# Design review: a helical minibinder for a YdhG-like protein

The target is an archaeal YdhG-like domain-containing protein, possibly a single domain of it: MNMNREELEKKYGQVWDTQELQKDFKVHSFLAPHITCTRKSDNRKGIMMFQHMPRFYFNFIGEDGLTDDNRELKRKIDAGEKVTIREVLGIKNDNDLKEWTKDFIKRNGLEGL

The starting design was a 74-residue minibinder: MTKKELISFLEFIANQEMTIKEAQEVKSKLSELISELKKNKGGSTFTDEDLDKIAKAINEIFAAIDELIKEFKQ

Backbone model:
């Protein structure tokens, strides 16, 4: 199933085309539907998914099996630092929180309150 | 407390910065509140069915934290 960039961004977050990927990452191998790569900015090694057409790369996961967001969340939790339920749920902006809240209210039968 | 106020409170909690220990304490206090509201039915605008729905919703919010901690221990 082929998704456009906007659809992939909604589902996976940051998305790269080939030029953007080569700018930010060193690609080591292709093992469809994944690549192995190293991020240039911090040398984090990992894997990323890709779609053939249109060619987009997304969902970078480090060797520890964690996204960047979950790696930072784990660091905070292990350190006893504060987190929000919003962070735990992966909600990144106010519009997504609004949609999550509407769905939350509906699936828990709270619409009539 | 009204139904609208409870929903607003849940949304407020979702945005609060808490340690895991603080989150567990908030969950416990909310569960106690629901229990007290069930005991004081004559003074409440909530039915038992409403309170059960609210309790389930509270558990769903805090279960996300429990699932994340479980995943991180693998």
């Amino acid at each position: 199933m082929n998704m456009n960039r906007e659809e992939l961004e909604k589902k996976y977050g940051q998305v790269w085309d080939t030029q953007e990927l080569q700018k930010d990452f060193k690609v080591h191998s292709f093992l469809a539907p994944h690549i192995t790569c190293t991020r240039k900015s911090d040398n984090r090694k990992g894997i990323m998914m890709f779609q053939h057409m249109p060619r987009f790369y997304f969902n970078f996961i480090g060797e520890d099996g964690l996204t960047d967001d979950n790696r930072e969340l784990k660091r905070k939790i292990d350190a006893g630092e504060k987190v929000t339920i919003r962070e735990v749920l992966g909600i990144k902006n106010d519009n997504d929180l609004k949609e999550w809240t509407k769905d939350f209210i509906k699936r828990n039968g709270l619409e009539g309150l | 407390m009204t139904k609208k106020e409870l929903i607003s409170f849940l949304e407020f909690i979702a945005n609060q910065e808490m340690t895991i220990k603080e989150a567990q304490e908030v969950k416990s206090k909310l569960s106690e509140l629901i229990s007290e509201l069930k005991k004081n039915k004559g003074g409440s605008t909530f039915t038992d069915e409403d309170l059960d729905k609210i309790a389930k919703a509270i558990n769903e919010i805090f279960a996300a934290i429990d699932e994340l901690i479980k995943e991180f221990k693998q």

The site comprised a hydrophobic helical face (target Ile85, Leu97, Trp100, Thr101 and Phe104), flanked by Leu73 and Ile77 at one end and the C-terminal Leu113 at the other. Binder helices 1 and 3 lay against it, while the loop after helix 1 ran alongside target Lys82 to Thr84. All structures and outcomes here are model predictions rather than experimental results. Each mutant was compared with its parent, the best design up to that point.

## F72L

F72L was predicted to be tolerated, and the parent stayed. On binder helix 3, the smaller leucine still reached target Asn70, Leu73 and Lys74 but lost Leu66 and Ile77, suggesting that the ring's extra reach was dispensable.

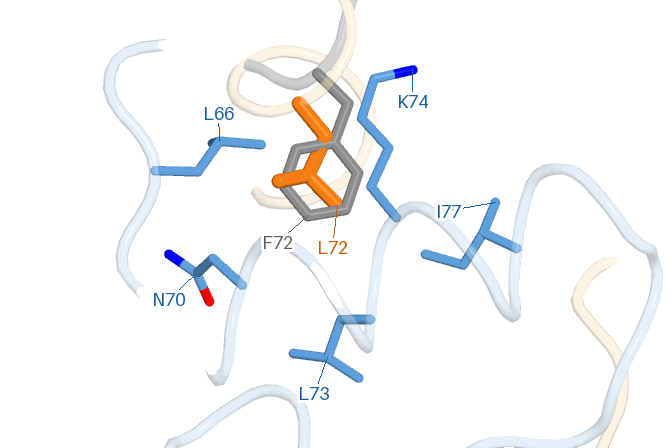
F72L beside target Leu66, Asn70, Leu73, Lys74 and Ile77, with the old side chain gray, the new one orange and target residues blue. Here and below, any dashes link polar atoms that lie close in one sampled model; the text goes by what most predictions agree on, which may be fewer bonds.

## I7L+M18E+K53Q+I65A

This mutant was predicted to be severely damaging and was discarded. It could not be placed reliably on the target. In the parent, Ile7 had touched target Leu113, Lys53 had touched Gly109, Ile65 had touched Val88, and Met18 had made a backbone hydrogen bond with Val83. Losing hydrophobic side chains at 18 and 65 may have contributed.

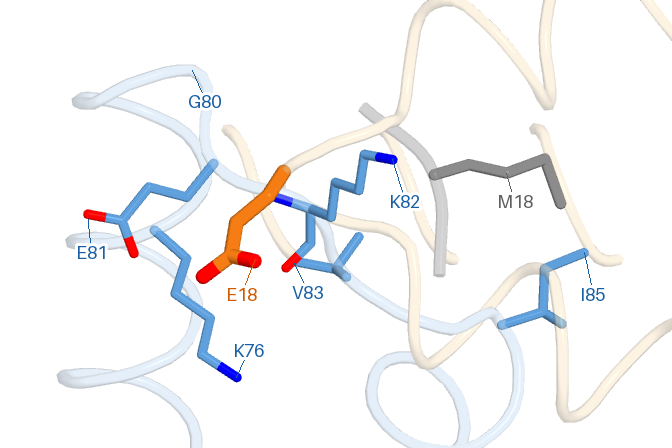
M18E near target Lys82, Val83 and Ile85, with the mutant laid onto the parent's pose.

## I20V+E60Q+I61R+F72Y

Predicted affinity fell steeply, so the parent was retained. No dependable binding arrangement emerged. Arginine at 61 put a charge where isoleucine had met target Ile85 and Phe104, and Gln60 could not form the salt bridge to target Arg107. Either could have hurt, as could altering residues 20 and 72, both neighbours of target Ile77.

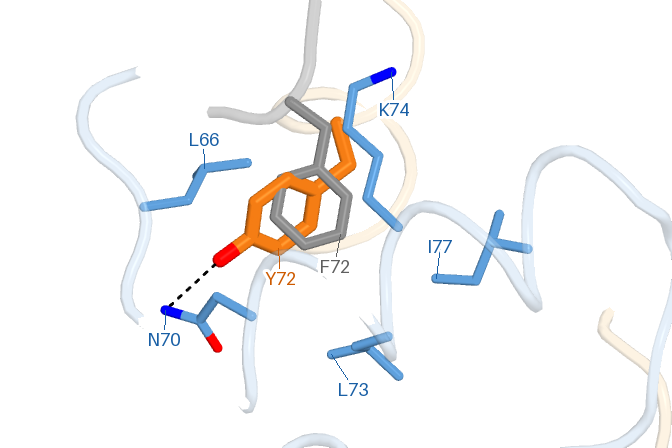
F72Y near target Leu66, Asn70, Leu73, Lys74 and Ile77.

## M18D+E60S+I61E+I65F

The modelled interface deteriorated drastically, and the parent stayed. The binder's position again became uncertain. Charge at 61, now negative, and removal of the Glu60 salt bridge were plausible causes, though inseparable from the acidic loop residue at 18 and the bulkier ring at 65.

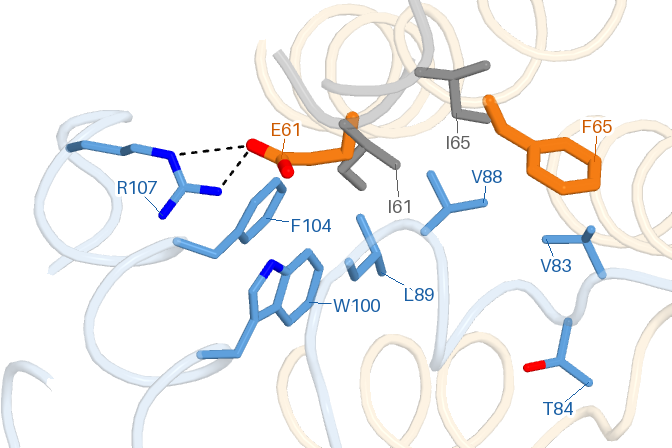
I61E+I65F near target Val88, Leu89, Trp100, Phe104 and Arg107.

## E11D+F62Y

Predicted affinity was essentially unchanged, and neither mutation was kept. Binder residue 11 let go of target Thr101 and residue 62 of Ile85, while binder Thr19 picked up target Lys82. The lost contacts appeared to matter little.

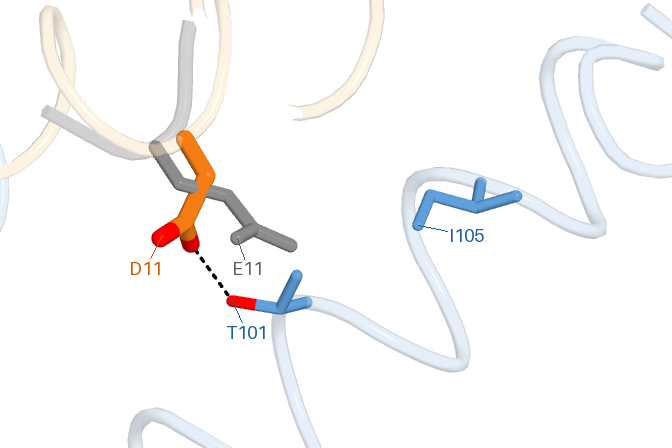
E11D near target Thr101 and Ile105.

## E17P+I54L

E17P+I54L was predicted to be advantageous and became the parent. Pro17 kept the contacts with target Lys82 and Thr84, perhaps stiffening the binder loop. On helix 3, Leu54 added target Leu110 to its existing Leu113 contact. Elsewhere, binder Leu6 reached target Ile105, Ile61 reached Trp100, and Glu22 formed a salt bridge with Lys82. Neither mutation could be credited alone.

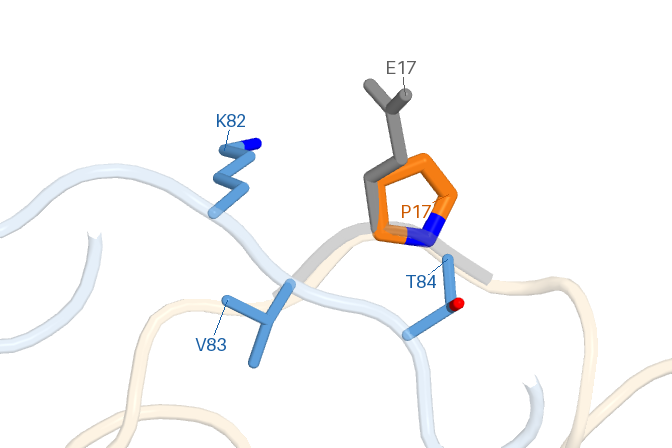
E17P beside target Lys82, Val83 and Thr84.

## E11W+Q16W+K56Y+A64W

These mutations were predicted to impair binding and were dropped. Trp11 shifted from target Thr101 toward Asp94 and Lys98, keeping Leu97, while Trp16 and Tyr56 only grazed the surface. Trp64 settled against target Val83, Ile85 and Val88, but binder Leu54, Phe62 and Ile65 lost contacts. The added bulk may have displaced existing packing.

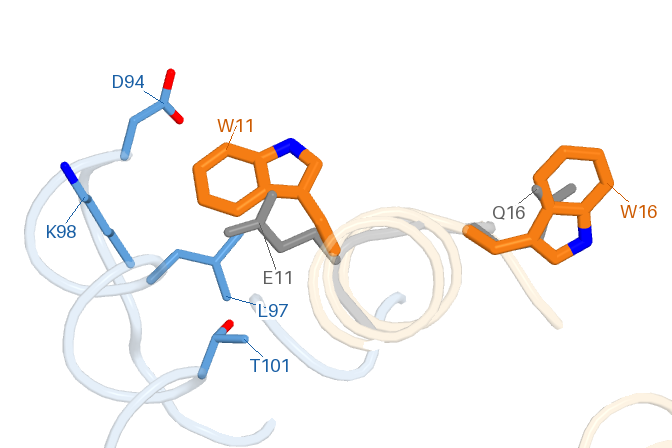
E11W+Q16W, shown with target Asp94, Leu97, Lys98 and Thr101.

## A14L

With A14L the modelled interface improved, and the mutation was carried forward. Residue 14, on helix 1, kept its backbone hydrogen bonds to target Ile85 and Arg86, and its new side chain nestled against Ile85, Leu97 and Trp100. Leucine probably filled hydrophobic space that alanine had left empty. Binder Ile61 lost target Trp100, and Ile65 moved from Val88 to Ile85.

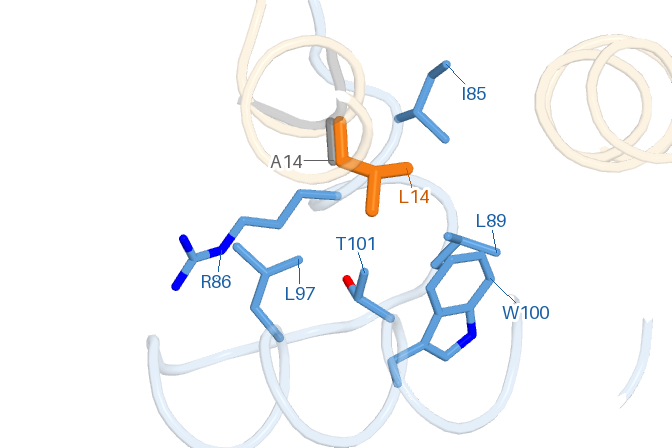
A14L among target Ile85, Arg86, Leu89, Leu97, Trp100 and Thr101.

## L10Q+E11P+L14M+F72W

Predicted affinity was lower, and the parent stood. Met14 and Trp72 preserved their predecessors' contacts. Gln10 hydrogen-bonded to target Thr101 but lost Ile105, Pro11 left the interface, and binder Leu6 lost target Ile105 and Leu110. A polar residue on the hydrophobic face and a mid-helix proline may have unsettled helix 1.

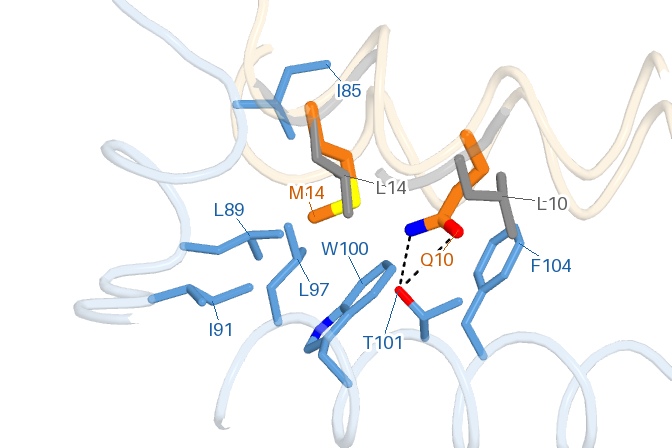
L14M+L10Q near target Ile85, Leu97, Trp100, Thr101 and Phe104.

## M1L+T2F

M1L+T2F made no appreciable difference to predicted affinity and was not adopted. Residue 1 lost its faint contact with target Leu113, and Phe2 now rested there. Trading contacts between two probably mobile termini seemed to offer little.

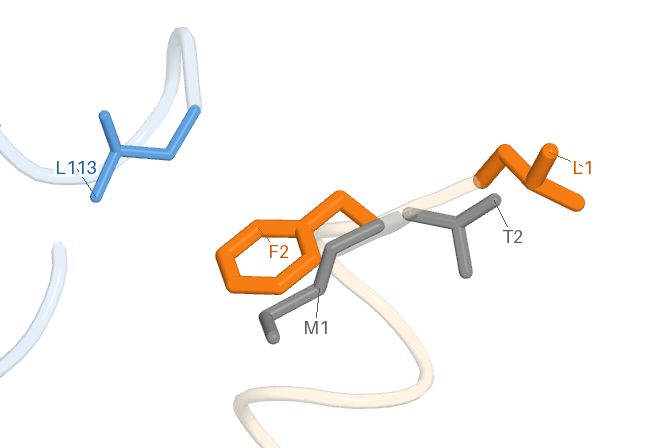
M1L+T2F near target Leu113, with the parent laid onto the new pose.

## I7N+I13W+P17Q+F72E

This combination was predicted to be damaging and was set aside. Asn7 hydrogen-bonded to target Thr101, Trp13 only brushed Ile85, and Gln17 kept proline's contacts. Glu72 retained just target Lys74 from the former patch and lay near Asp78, a likely source of repulsion. The salt bridge from binder Glu22 also disappeared.

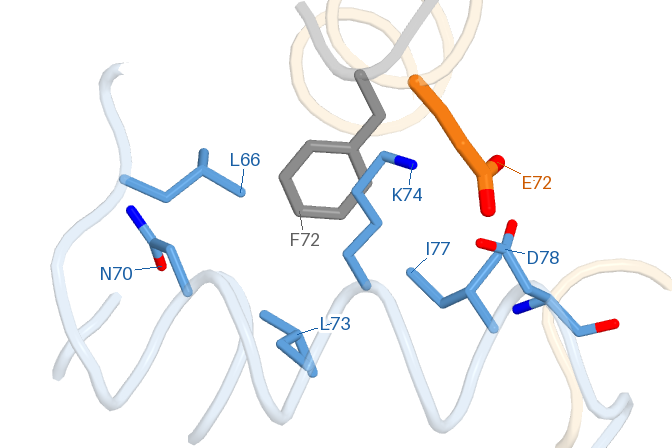
F72E near target Leu73, Lys74, Ile77 and Asp78.

## L10I+E11A+I13E+F72L

The mutant was predicted to be tolerated, leaving the parent in place. Binder residues 10, 11 and 13 had no persistent contacts, Leu6 and Ile7 lost some, and Leu72 again covered less than phenylalanine. Binder Lys3 gained target Leu113 and Ile65 gained Val88, but the contacts did not explain why so much loss cost so little.

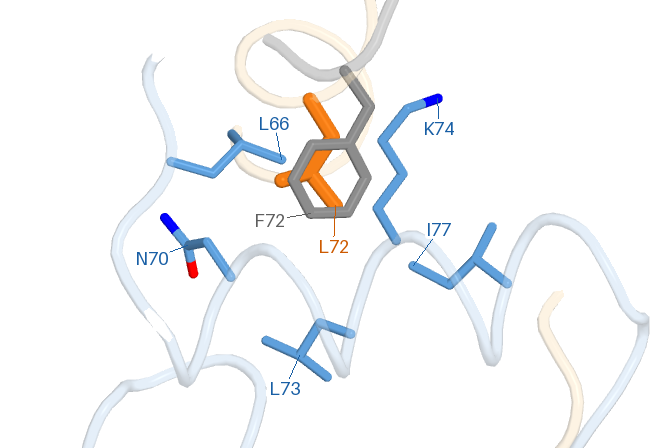
F72L beside target Leu66, Asn70, Leu73, Lys74 and Ile77.

## E11A+L14M+M18V+K56S

Predicted affinity fell, and the mutations were discarded. Met14 kept leucine's partners, Ala11 made no lasting contact, and Ser56 remained marginal. Val18 held the backbone bond to target Val83 but no longer reached Ile85, while binder Leu6 and Leu10 lost target Ile105. Since Ala11 had just appeared in a tolerated mutant, the changes at 14 and 18 were likelier causes.

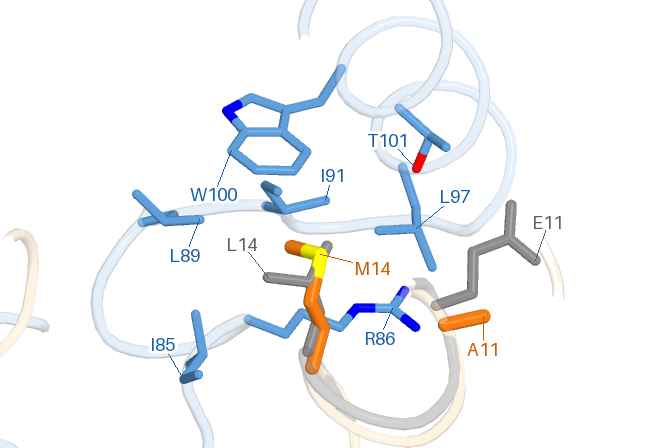
L14M+E11A near target Ile85, Leu97, Trp100 and Thr101.

## E22L

E22L was predicted to impair binding severely and was rejected. The model found no convincing placement. Leucine removed the salt bridge from helix 2 to target Lys82, suggesting that an acid suited this spot. Earlier designs had docked without that bridge, however, so its loss did not fully explain the effect.

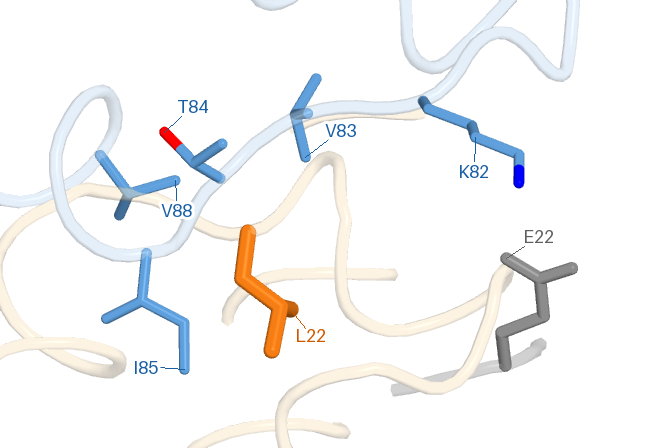
E22L near target Lys82, Val83 and Thr84, with the mutant laid onto the parent's pose.

## K3E+Q16M+Q24D+S35K

Predicted affinity rose, making this mutant the parent. Binder residues 3, 24 and 35 had no stable target contact before or after, and residue 16 still only skimmed target Val83 and Thr84. Binder Ile7 lost target Ile105, Pro17 lost Thr84, and Leu54 lost Leu110. The contacts did not account for the gain.

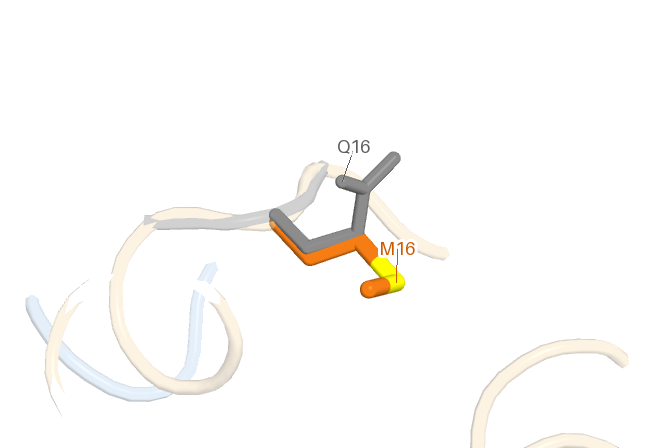
Q16M, with no target residue close enough to be drawn.

## L68I

The modelled interface held about level with L68I, so the parent stayed. Isoleucine on helix 3 kept target Val88 but lost Leu73, while binder Phe72 gained target Ile77 and Thr19 gained Lys82. Either hydrophobic shape seemed adequate.

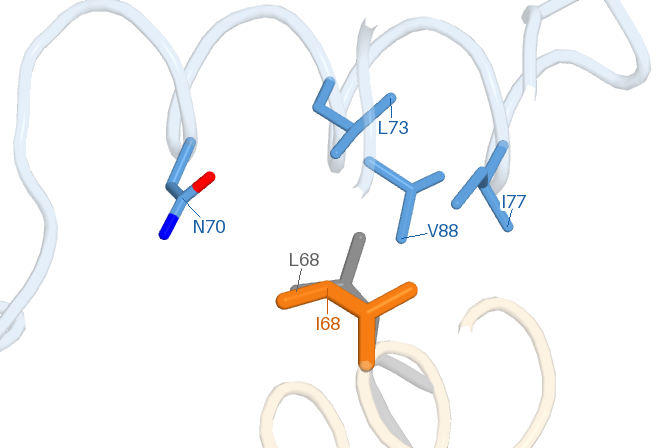
L68I near target Asn70, Leu73, Ile77 and Val88.

## E11R+F46L+L68E+F72A

Predicted affinity was far lower, and the mutant was dropped. Arg11 gained a salt bridge to target Asp94, but Leu46 and Leu54 both lost target Leu113. At the other end, Glu68 lost target Leu73 and Ala72 made no sustained contact. Stripping hydrophobic packing from both ends probably outweighed the new charge pair.

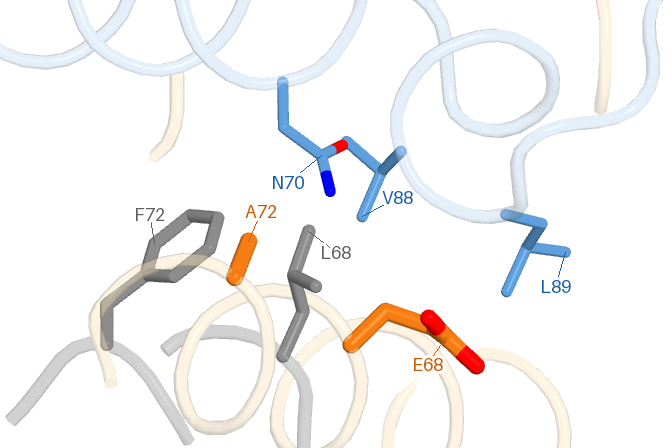
F72A+L68E near target Asn70, Val88 and Leu89, with the parent laid onto the new pose.

## A57R+I65Y

A57R+I65Y was predicted to be highly damaging and was not kept. Arg57 faced the same target residues as alanine (Phe104, Asn108 and Leu110), and Tyr65 spread from Ile85 onto Val83 and Val88. Crowding or a partly buried charge may have been responsible, although the contacts showed no clear defect.

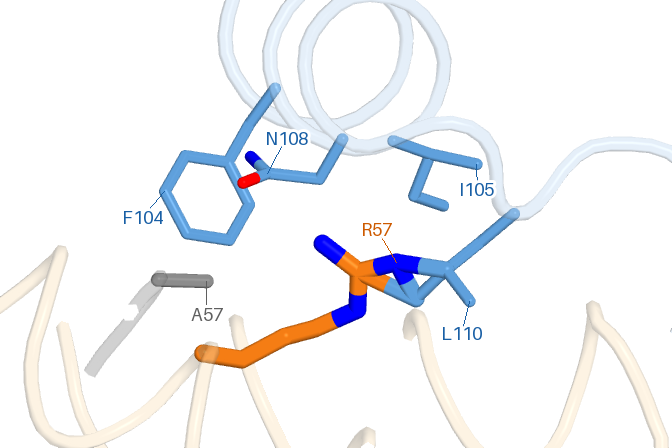
A57R against target Phe104, Ile105, Asn108 and Leu110.

## L14D

With L14D the modelled interface deteriorated, and leucine was retained. Aspartate kept the backbone bonds and still touched target Leu97 and Trp100, but lost packing against Ile85. A short, charged side chain presumably suited this hydrophobic pocket poorly.

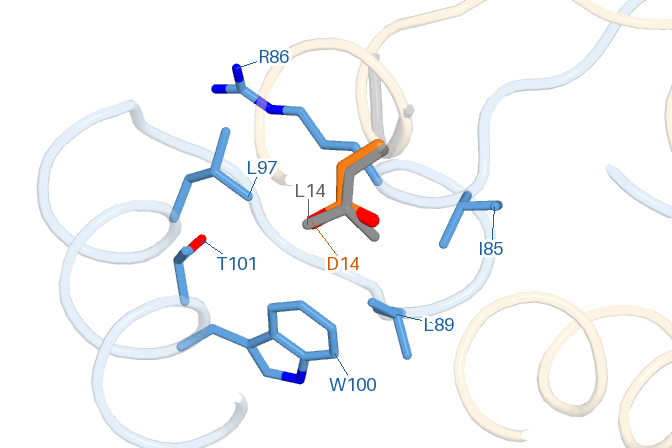
L14D among target Ile85, Arg86, Leu89, Leu97, Trp100 and Thr101.

## The final design

The best design carried K3E+A14L+Q16M+E17P+Q24D+S35K+I54L. Its predicted affinity was much higher than that of the start, and its interface was modelled with confidence.

Final sequence: MTEKELISFLEFILNMPMTIKEADEVKSKLSELIKELKKNKGGSTFTDEDLDKLAKAINEIFAAIDELIKEFKQ

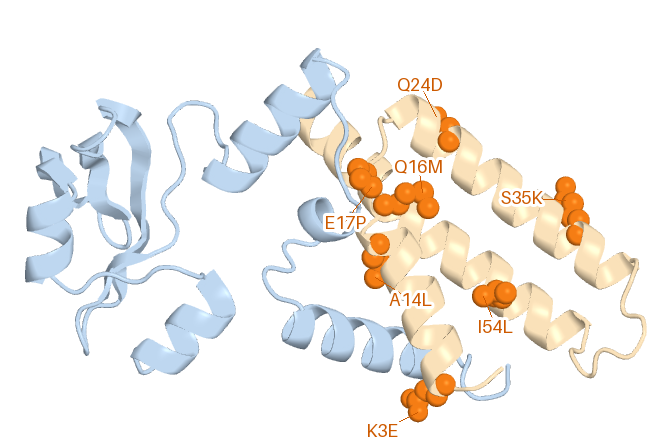
The final complex, with the target pale blue, the binder pale orange and side chains differing from the start as orange spheres.

## What this target wants

The predictions favor a hydrophobic centre with polar anchors. The clearest preferences, each isolated by a single mutation, were leucine at binder position 14, against target Ile85, Leu97 and Trp100, and glutamate at 22, opposite Lys82. Backbone hydrogen bonds from binder residues 14 and 18 to target Ile85, Arg86 and Val83, and the hydrogen bond from Asn15 to Arg86, persisted from start to finish.

With less certainty, the predictions favor hydrophobic side chains at binder 18, 61 and 65 around target Ile85, a small residue at 57 beside Phe104, and glutamate at 60 opposite Arg107. At the ends, they favor hydrophobic residues at 6, 46 and 54 against target Leu113, leucine or isoleucine at 68, and phenylalanine or leucine at 72.

They argue against charge at 14 and, from combined mutants only, against charge at 57, 61, 68 or 72 and extra bulk at 64 or 65. Added contacts alone were a poor guide to predicted affinity.